# Mutating a minibinder against a bacterial RiboL-PSP-HEPN domain-containing protein

The surface this 64-residue minibinder covers is mostly helical, with hydrophobic side chains set among acidic and basic ones. It belongs to a bacterial RiboL-PSP-HEPN domain-containing protein. All structures and binding effects here come from computed models, not measurements.

Target sequence: MQVAVDLRAHLDKITDVETRHFVEEAIKCHEAELYRSAIVMAWLGAMDVLHKYVHSHHLSAFNTEAKRVDGRWKTAKTSDDFGRMGEADFLNRIAAISVIGKNAKEELQKALGLRNGCGHPNSLKVSANKSAAHIETLLQNFFERFA

Starting binder: MDEIQQAIFEFLEFLLSGRYRRRRRPSRRDRRIFRRVRGSGRFRRYLRLLRRFGIDLDLSAFRQ

Here is the predicted structure of the unmutated complex.
């Protein structure tokens, strides 16, 4: 299958050089048939970019929404502070403040589910098709928009 | 991909598969690979990101 060639075509749409290099590393894992690593690495890149985007453009709104849902939330000051919130909760919070729409949230929630399966020991084989679809979804719905 | 980057990704794949958790001890080869990659700033960055997002790989068996 020529999926790796298609994925690389999407790289050119990412303007941030550091993000483009990180995504290319995930694609290289996929090309080397290291599919668990490719899936996890692509997700980590997506979350890092999203944390930085929210910090740069939506910090006050995020803190207000986070405190509204849980009054014990300590105001985030840096993008690293967003790591205190679980990933699923984070997606709910940024959807609530309209950083992402419903369709984008659903796609990211599916991607998180696949990442969780790859981050734990199990007998499940991760196919090339699952890895490629995951990376393509993140490229089209996330990296091209927020990076 | 250069040799160190390839080794890092292969080692991450090994760790993420969970196969090392079924062993009582890492092999001599596995420990040698770890020592080669552990000094890489790239490898440490990946481990930090993994830990930040809830994937905490236990590497204590490799430090002996």
């Amino acid at each position: 299958m020529q999926v790796a060639v298609d994925l690389r075509a999407h790289l050119d749409k990412i303007t941030d050089v550091e993000t483009r290099h990180f995504v290319e590393e995930a694609i290289k894992c996929h090309e080397a048939e290291l599919y668990r690593s490719a899936i996890v690495m692509a997700w980590l890149g997506a979350m890092d970019v999203l944390h930085k985007y929210v910090h740069s453009h939506h910090l006050s709104a995020f803190n207000t929404e986070a405190k509204r849902v849980d009054g014990r939330w300590k105001t985030a000051k840096t993008s690293d502070d967003f790591g205190r919130m679980g990933e699923a909760d984070f997606l709910n919070r940024i959807a609530a403040i309209s950083v992402i729409g419903k369709n984008a949230k659903e796609e990211l929630q599916k991607a998180l589910g696949l990442r969780n399966g790859c981050g734990h020991p199990n007998s499940l084989k991760v196919s090339a098709n699952k890895s490629a679809a995951h990376i393509e979804t993140l490229l089209q719905n996330f990296f091209e928009r927020f990076a | 991909m250069d040799e160190i980057q390839q080794a890092i990704f292969e080692f991450l794949e090994f760790l993420l598969s969970g196969r090392y958790r079924r062993r009582r001890r890492p092999s001599r080869r596995d420990r040698r690979i770890f020592r080669r990659v552990r000094g890489s700033g790239r490898f440490r960055r990946y481990l930090r990101l993994l830990r930040r997002f809830g994937i905490d790989l236990d590497l204590s068996a490799f430090r002996q």

In the binder's first helix, Phe9 rests against target Glu25 and Cys29, Glu13 hydrogen-bonds to target Arg36 and Ser37, and Leu16 meets target Arg36 and Val40. In its fourth helix, Tyr46, Leu49, Leu50 and Phe53 cover target Phe22, Met41, Leu44 and Met47, while Arg52 forms salt bridges with target Asp48 and Asp80.

Every mutation is in the binder. Each variant is built from and compared with the baseline, the best design so far.

## Glutamate in place of Leu16, isoleucine in place of Tyr46

Predicted affinity decreases sharply. The variant has no reliable pose, so the cause must be inferred: glutamate brings charge to a nonpolar contact with target Val40, and isoleucine cannot reproduce tyrosine's hydrogen bond to target Glu25.

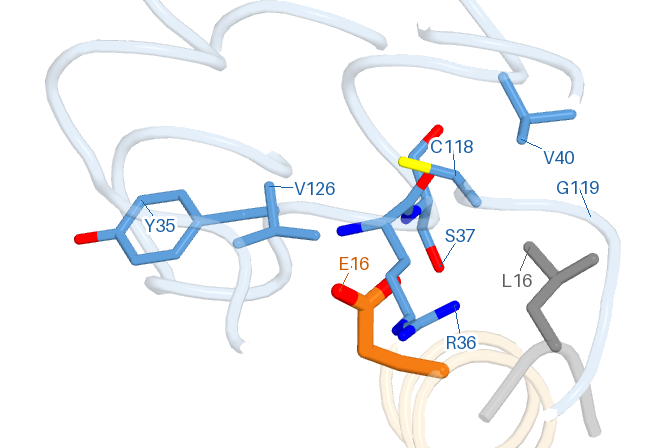
Glutamate (orange) in place of Leu16 (gray), overlaid on the baseline pose, with target residues including Arg36 and Val40 in blue. Each close-up shows one of several predicted models, with close polar atoms joined by dashes; the discussion ignores those that don't recur across predictions.

## Isoleucine in place of Phe9

This variant underperforms in silico. Its placement is uncertain, but a shorter, branched side chain may cover target Glu25 and Cys29 less well than the flat ring.

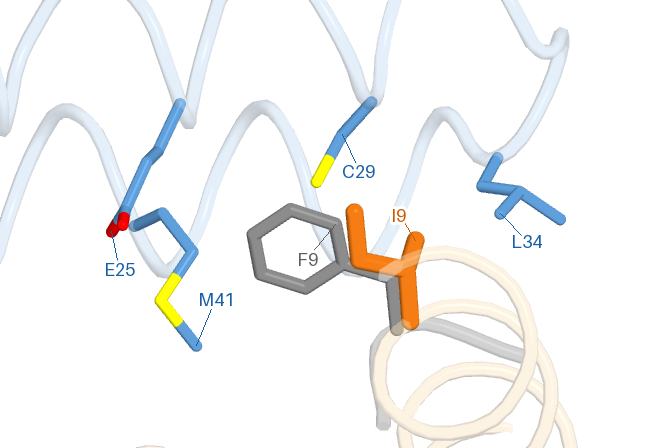
Isoleucine in place of Phe9, with target Glu25, Cys29 and Met41.

## Tryptophan in place of Glu10, lysine in place of Leu12, threonine in place of Glu13

Predicted binding is much weaker, and no dependable pose emerges. Threonine is probably too short for Glu13's hydrogen bonds, although added bulk beside target Leu34 or charge near target Ser37 could also contribute.

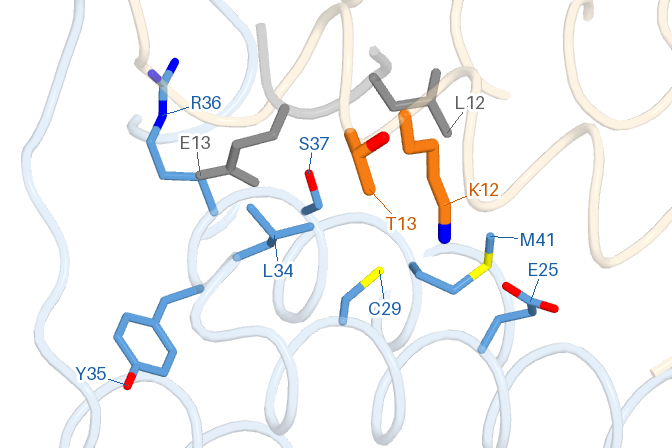
Threonine in place of Glu13 and lysine in place of Leu12, with target Leu34, Arg36 and Ser37.

## Leucine in place of Phe9, methionine in place of Leu50, alanine in place of Ile55

The result is a predicted loss, with the binding geometry unresolved. Smaller side chains might weaken the packing that Phe9 supplies at target Cys29 and Ile55 at target Arg115, but the three effects cannot be separated.

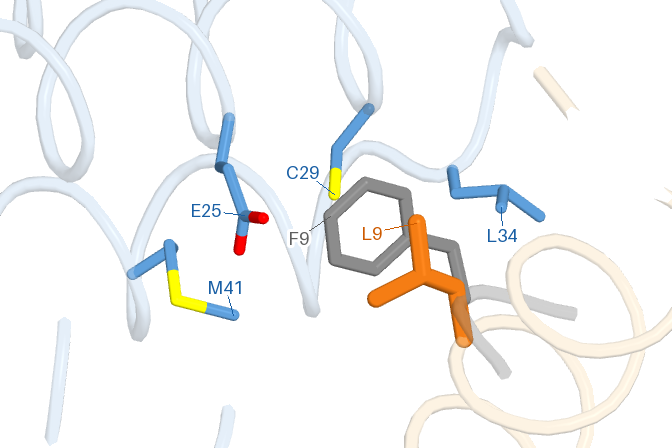
Leucine in place of Phe9, with target Glu25 and Cys29.

## Tyrosine in place of Leu16, lysine in place of Tyr46, phenylalanine in place of Leu50

This combination is predicted to bind worse. Rings replace the leucines against target Val40 and Leu44 and might crowd them, though without a trustworthy pose no single mutation can be blamed.

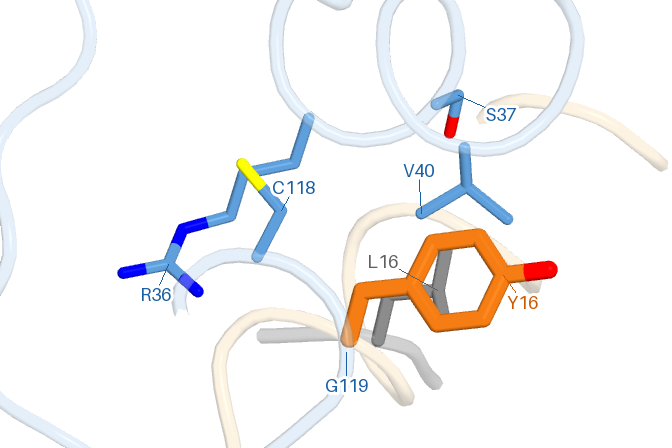
Tyrosine in place of Leu16, with target Arg36 and Val40.

## Arginine in place of Gln6, lysine in place of Arg21

Predicted affinity increases, and both mutations enter the baseline. Their own contacts explain little: Arg6 only grazes target Ala32, and Lys21, in the second helix, touches target Pro121 less than arginine does. A new salt bridge between binder Arg42 and target Glu25 suggests an indirect benefit.

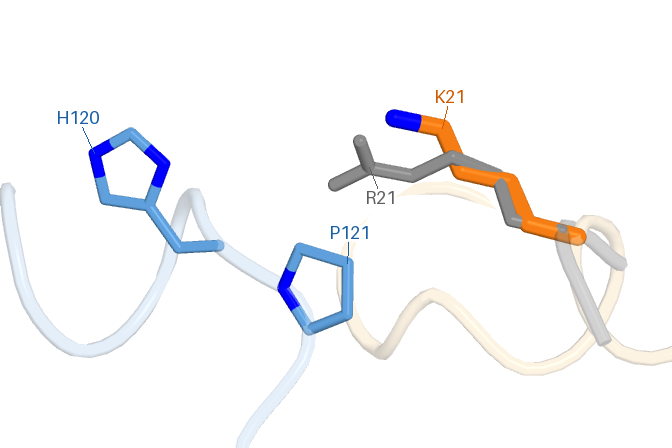
Lysine in place of Arg21, with target His120 and Pro121.

## Lysine in place of Glu13

A large predicted loss follows. Glutamate's carboxylate can accept hydrogen bonds from the backbone of target Arg36 and Ser37. The variant cannot be placed reliably, but lysine's amine is a donor and would bring positive charge toward that arginine.

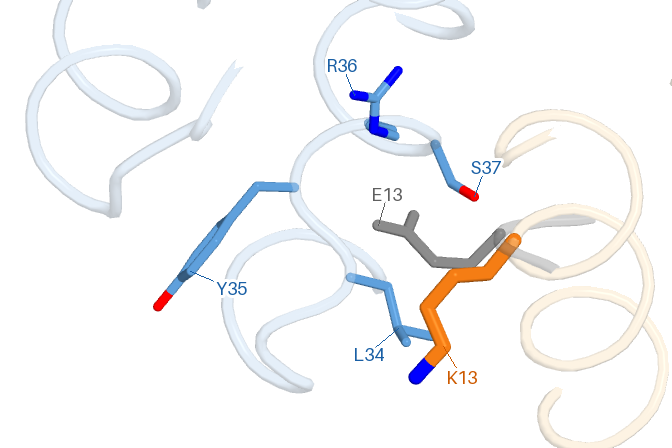
Lysine in place of Glu13, overlaid on the baseline pose, with target Arg36 and Ser37.

## Phenylalanine in place of both Leu16 and Lys21

Predicted binding is essentially unchanged, so the baseline stays. Phe16 keeps the contacts with target Arg36 and Val40 and adds Ser37, while Phe21 lies against target Pro121. More contact does not necessarily improve a prediction.

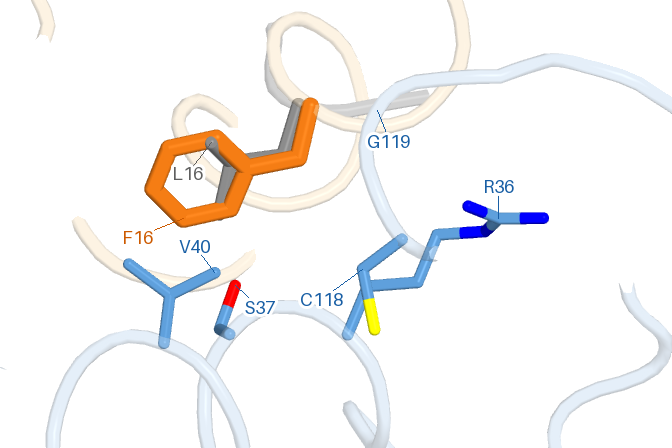
Phenylalanine in place of Leu16, with target Arg36, Ser37 and Val40.

## Methionine in place of Leu50

This variant outperforms in silico and becomes the baseline. Both side chains contact target Leu44, so no new partner explains the gain; flexible, unbranched methionine may simply fit better. Its earlier appearance in a losing combination shows how accompanying mutations can hide a useful one.

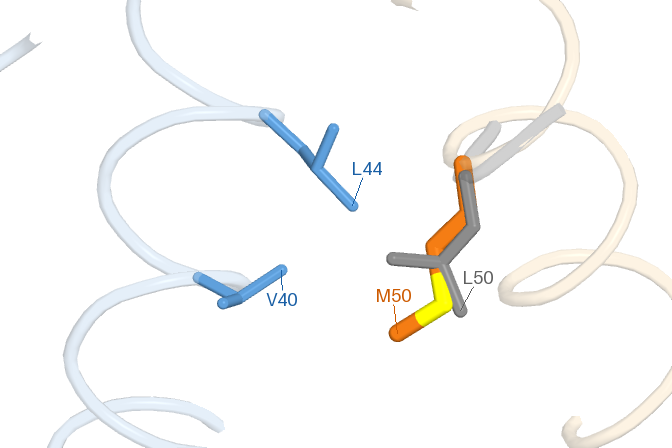
Methionine in place of Leu50, with target Val40 and Leu44.

## Histidine in place of Arg22, arginine in place of both Phe53 and Gln64

Predicted affinity decreases. Binder positions 22 and 64 make no lasting target contact. Arg53 forms a salt bridge with target Glu87 but gives up the ring's packing against target Met47, Asp48 and His51, apparently a poor trade. Binder Arg52 also loses its bridge to target Asp48.

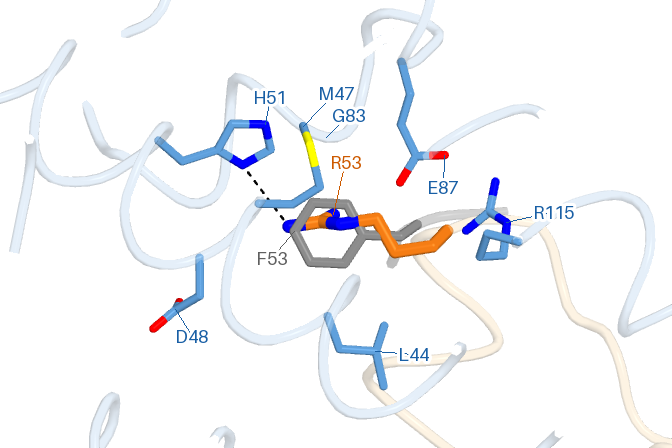
Arginine in place of Phe53, with target Met47, His51 and Glu87.

## Arginine in place of both Lys21 and Phe53

The pair is predicted to bind worse. Arg21 has no stable partner on the target. Arg53 hydrogen-bonds to target His51 but leaves target Leu44 and Met47, and the polar bond probably cannot repay that lost hydrophobic contact.

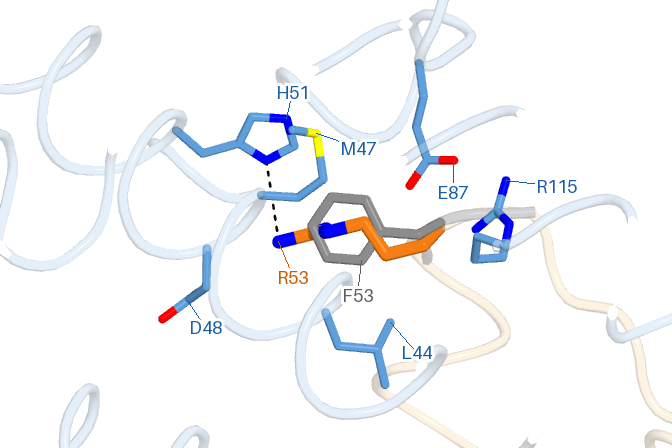
Arginine in place of Phe53, with target Leu44, Met47 and His51.

## Glutamate in place of Leu16, leucine in place of Phe53

Predicted binding is far weaker, with no convincing pose. Glutamate again puts charge near target Val40, while leucine offers less surface than the ring it replaces. Either could be responsible.

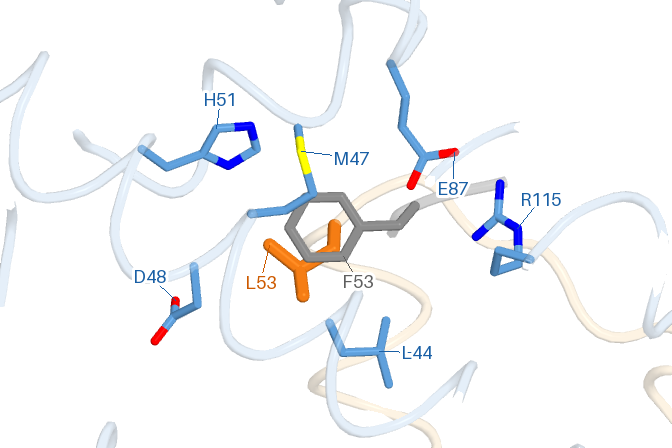
Leucine in place of Phe53, with target Leu44, Met47 and His51.

## Arginine in place of Phe53

Alone, this mutation underperforms in silico. Arginine still reaches target Leu44 and Glu87 but loses Met47, Asp48 and His51, and binder Tyr46 comes away from target Phe22. The phenylalanine ring may therefore help seat the whole fourth helix.

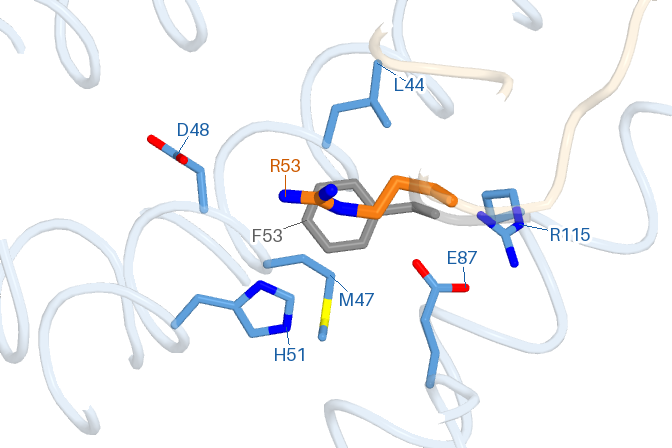
Arginine in place of Phe53, with target Leu44, Asp48 and Glu87.

## Glutamine in place of Glu13, tryptophan in place of Ile55

Predicted affinity decreases greatly. Gln13 retains several hydrogen bonds but loses those to the target's Tyr35 backbone and Ser37 side chain. Trp55, in a loop, adds contacts with target Val40 and Gly119, while binder Leu16 loses target Arg36. The missing carboxylate is a plausible cause, though tryptophan's bulk may share the blame.

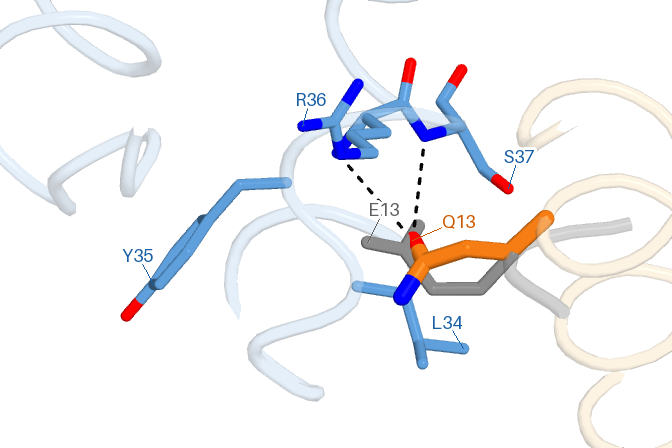
Glutamine in place of Glu13, with target Tyr35, Arg36 and Ser37.

## Phenylalanine in place of Glu13

This variant is predicted to bind far worse. Its pose is unresolved, but a nonpolar ring cannot replace glutamate's hydrogen bonds to target Tyr35, Arg36 and Ser37.

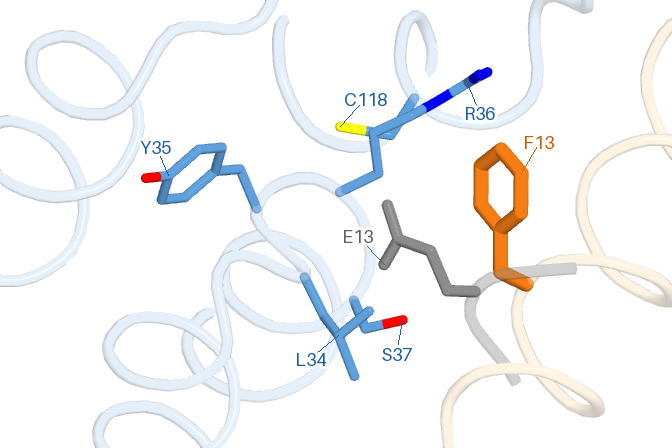
Phenylalanine in place of Glu13, with target Leu34 through Ser37.

## Alanine in place of Phe11, arginine in place of Phe53

The predicted loss is large. Arg53 keeps only target Leu44 and Glu87, and binder Arg52 loses hydrogen bonds to target His51 and Ser79. Neither side chain at binder position 11 steadily contacts the target, so the drop beyond that of arginine alone might reflect poorer packing within the binder.

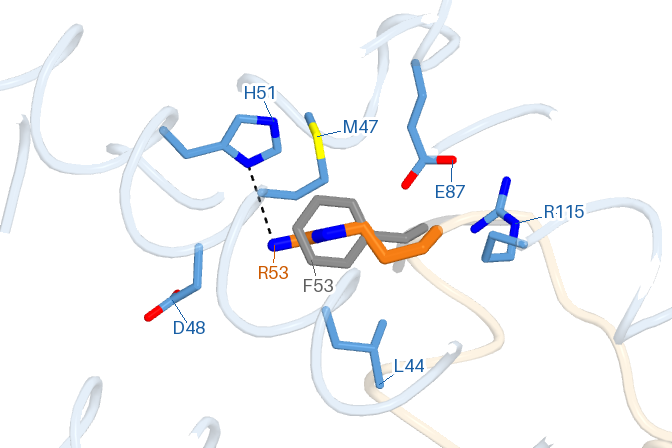
Arginine in place of Phe53, with target Leu44, His51 and Glu87.

## Aspartate in place of Glu10, lysine in place of Leu49

Predicted binding is weaker. Lys49 keeps target Phe22, adds target Leu44 and forms a salt bridge with target Asp48, but the shorter Asp10 hardly reaches target Leu34. That lost packing, or the cost of partly burying lysine's charge, may outweigh the additions.

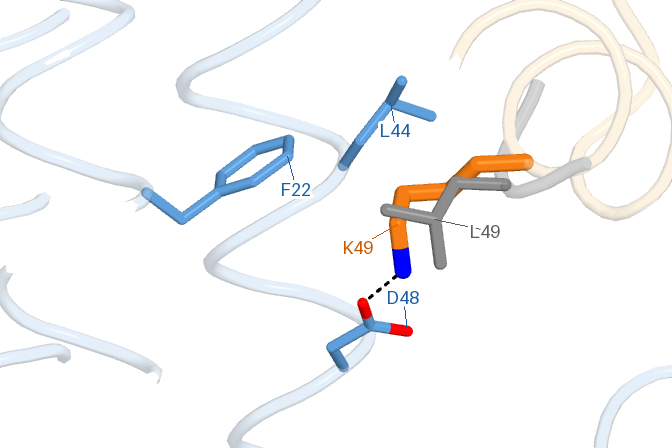
Lysine in place of Leu49, with target Phe22, Leu44 and Asp48.

## Isoleucine in place of both Leu12 and Phe14, lysine in place of Tyr46

Predicted affinity increases greatly, and all three mutations are kept. Lys46 replaces tyrosine's hydrogen bond to target Glu25 with a salt bridge, as binder Arg42 gives up its own. It retains target Met41, which binder Met50 now also reaches, but loses target Phe22.

Like their predecessors, Ile12 only brushes target Ser37 and Ile14 has no consistent target contact. The new charge pair is an attractive explanation, but Lys46 also appears in an earlier losing combination, and the isoleucines could matter through the binder's fold.

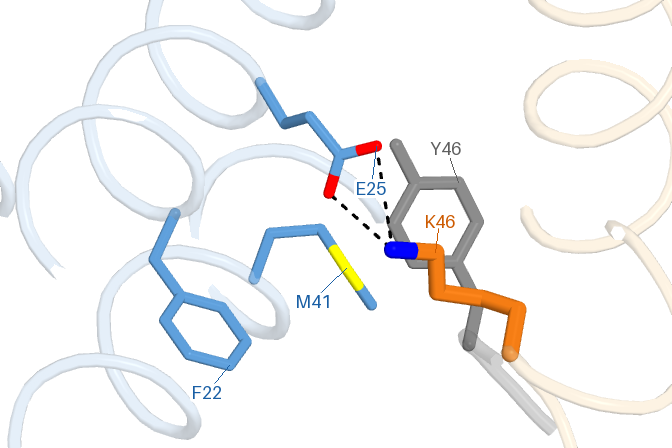
Lysine in place of Tyr46, with target Phe22, Glu25 and Met41.

## The resulting design

The best design carries Arg6, Ile12, Ile14, Lys21, Lys46 and Met50. It is predicted to bind far better than the starting binder, with a confidently modelled interface.

Final binder: MDEIQRAIFEFIEILLSGRYKRRRRPSRRDRRIFRRVRGSGRFRRKLRLMRRFGIDLDLSAFRQ

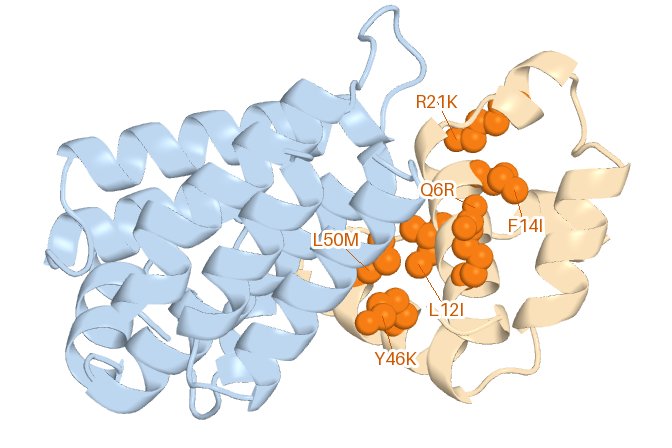
The final complex, with the target pale blue, the binder pale orange and the mutated side chains as orange spheres.

## What this target wants from a binder

On the binder's first helix, the predictions favor glutamate at position 13, hydrogen-bonded to target Tyr35, Arg36 and Ser37; every variant replacing it fares far worse. They also favor phenylalanine at 9 and a hydrophobic residue at 16, where leucine suffices.

On the fourth helix, they favor phenylalanine at 53 against target Leu44, Met47 and His51, and methionine at 50. Lysine at 46, paired with target Glu25, is favored alongside Ile12 and Ile14. The best design also keeps Leu49 against target Phe22, and Arg52, never itself mutated, bridging target Asp48 and Asp80.

The predictions discourage arginine at binder position 53 and, less conclusively, glutamate at 16. A new salt bridge or contact is best weighed against the packing and hydrogen bonds it displaces.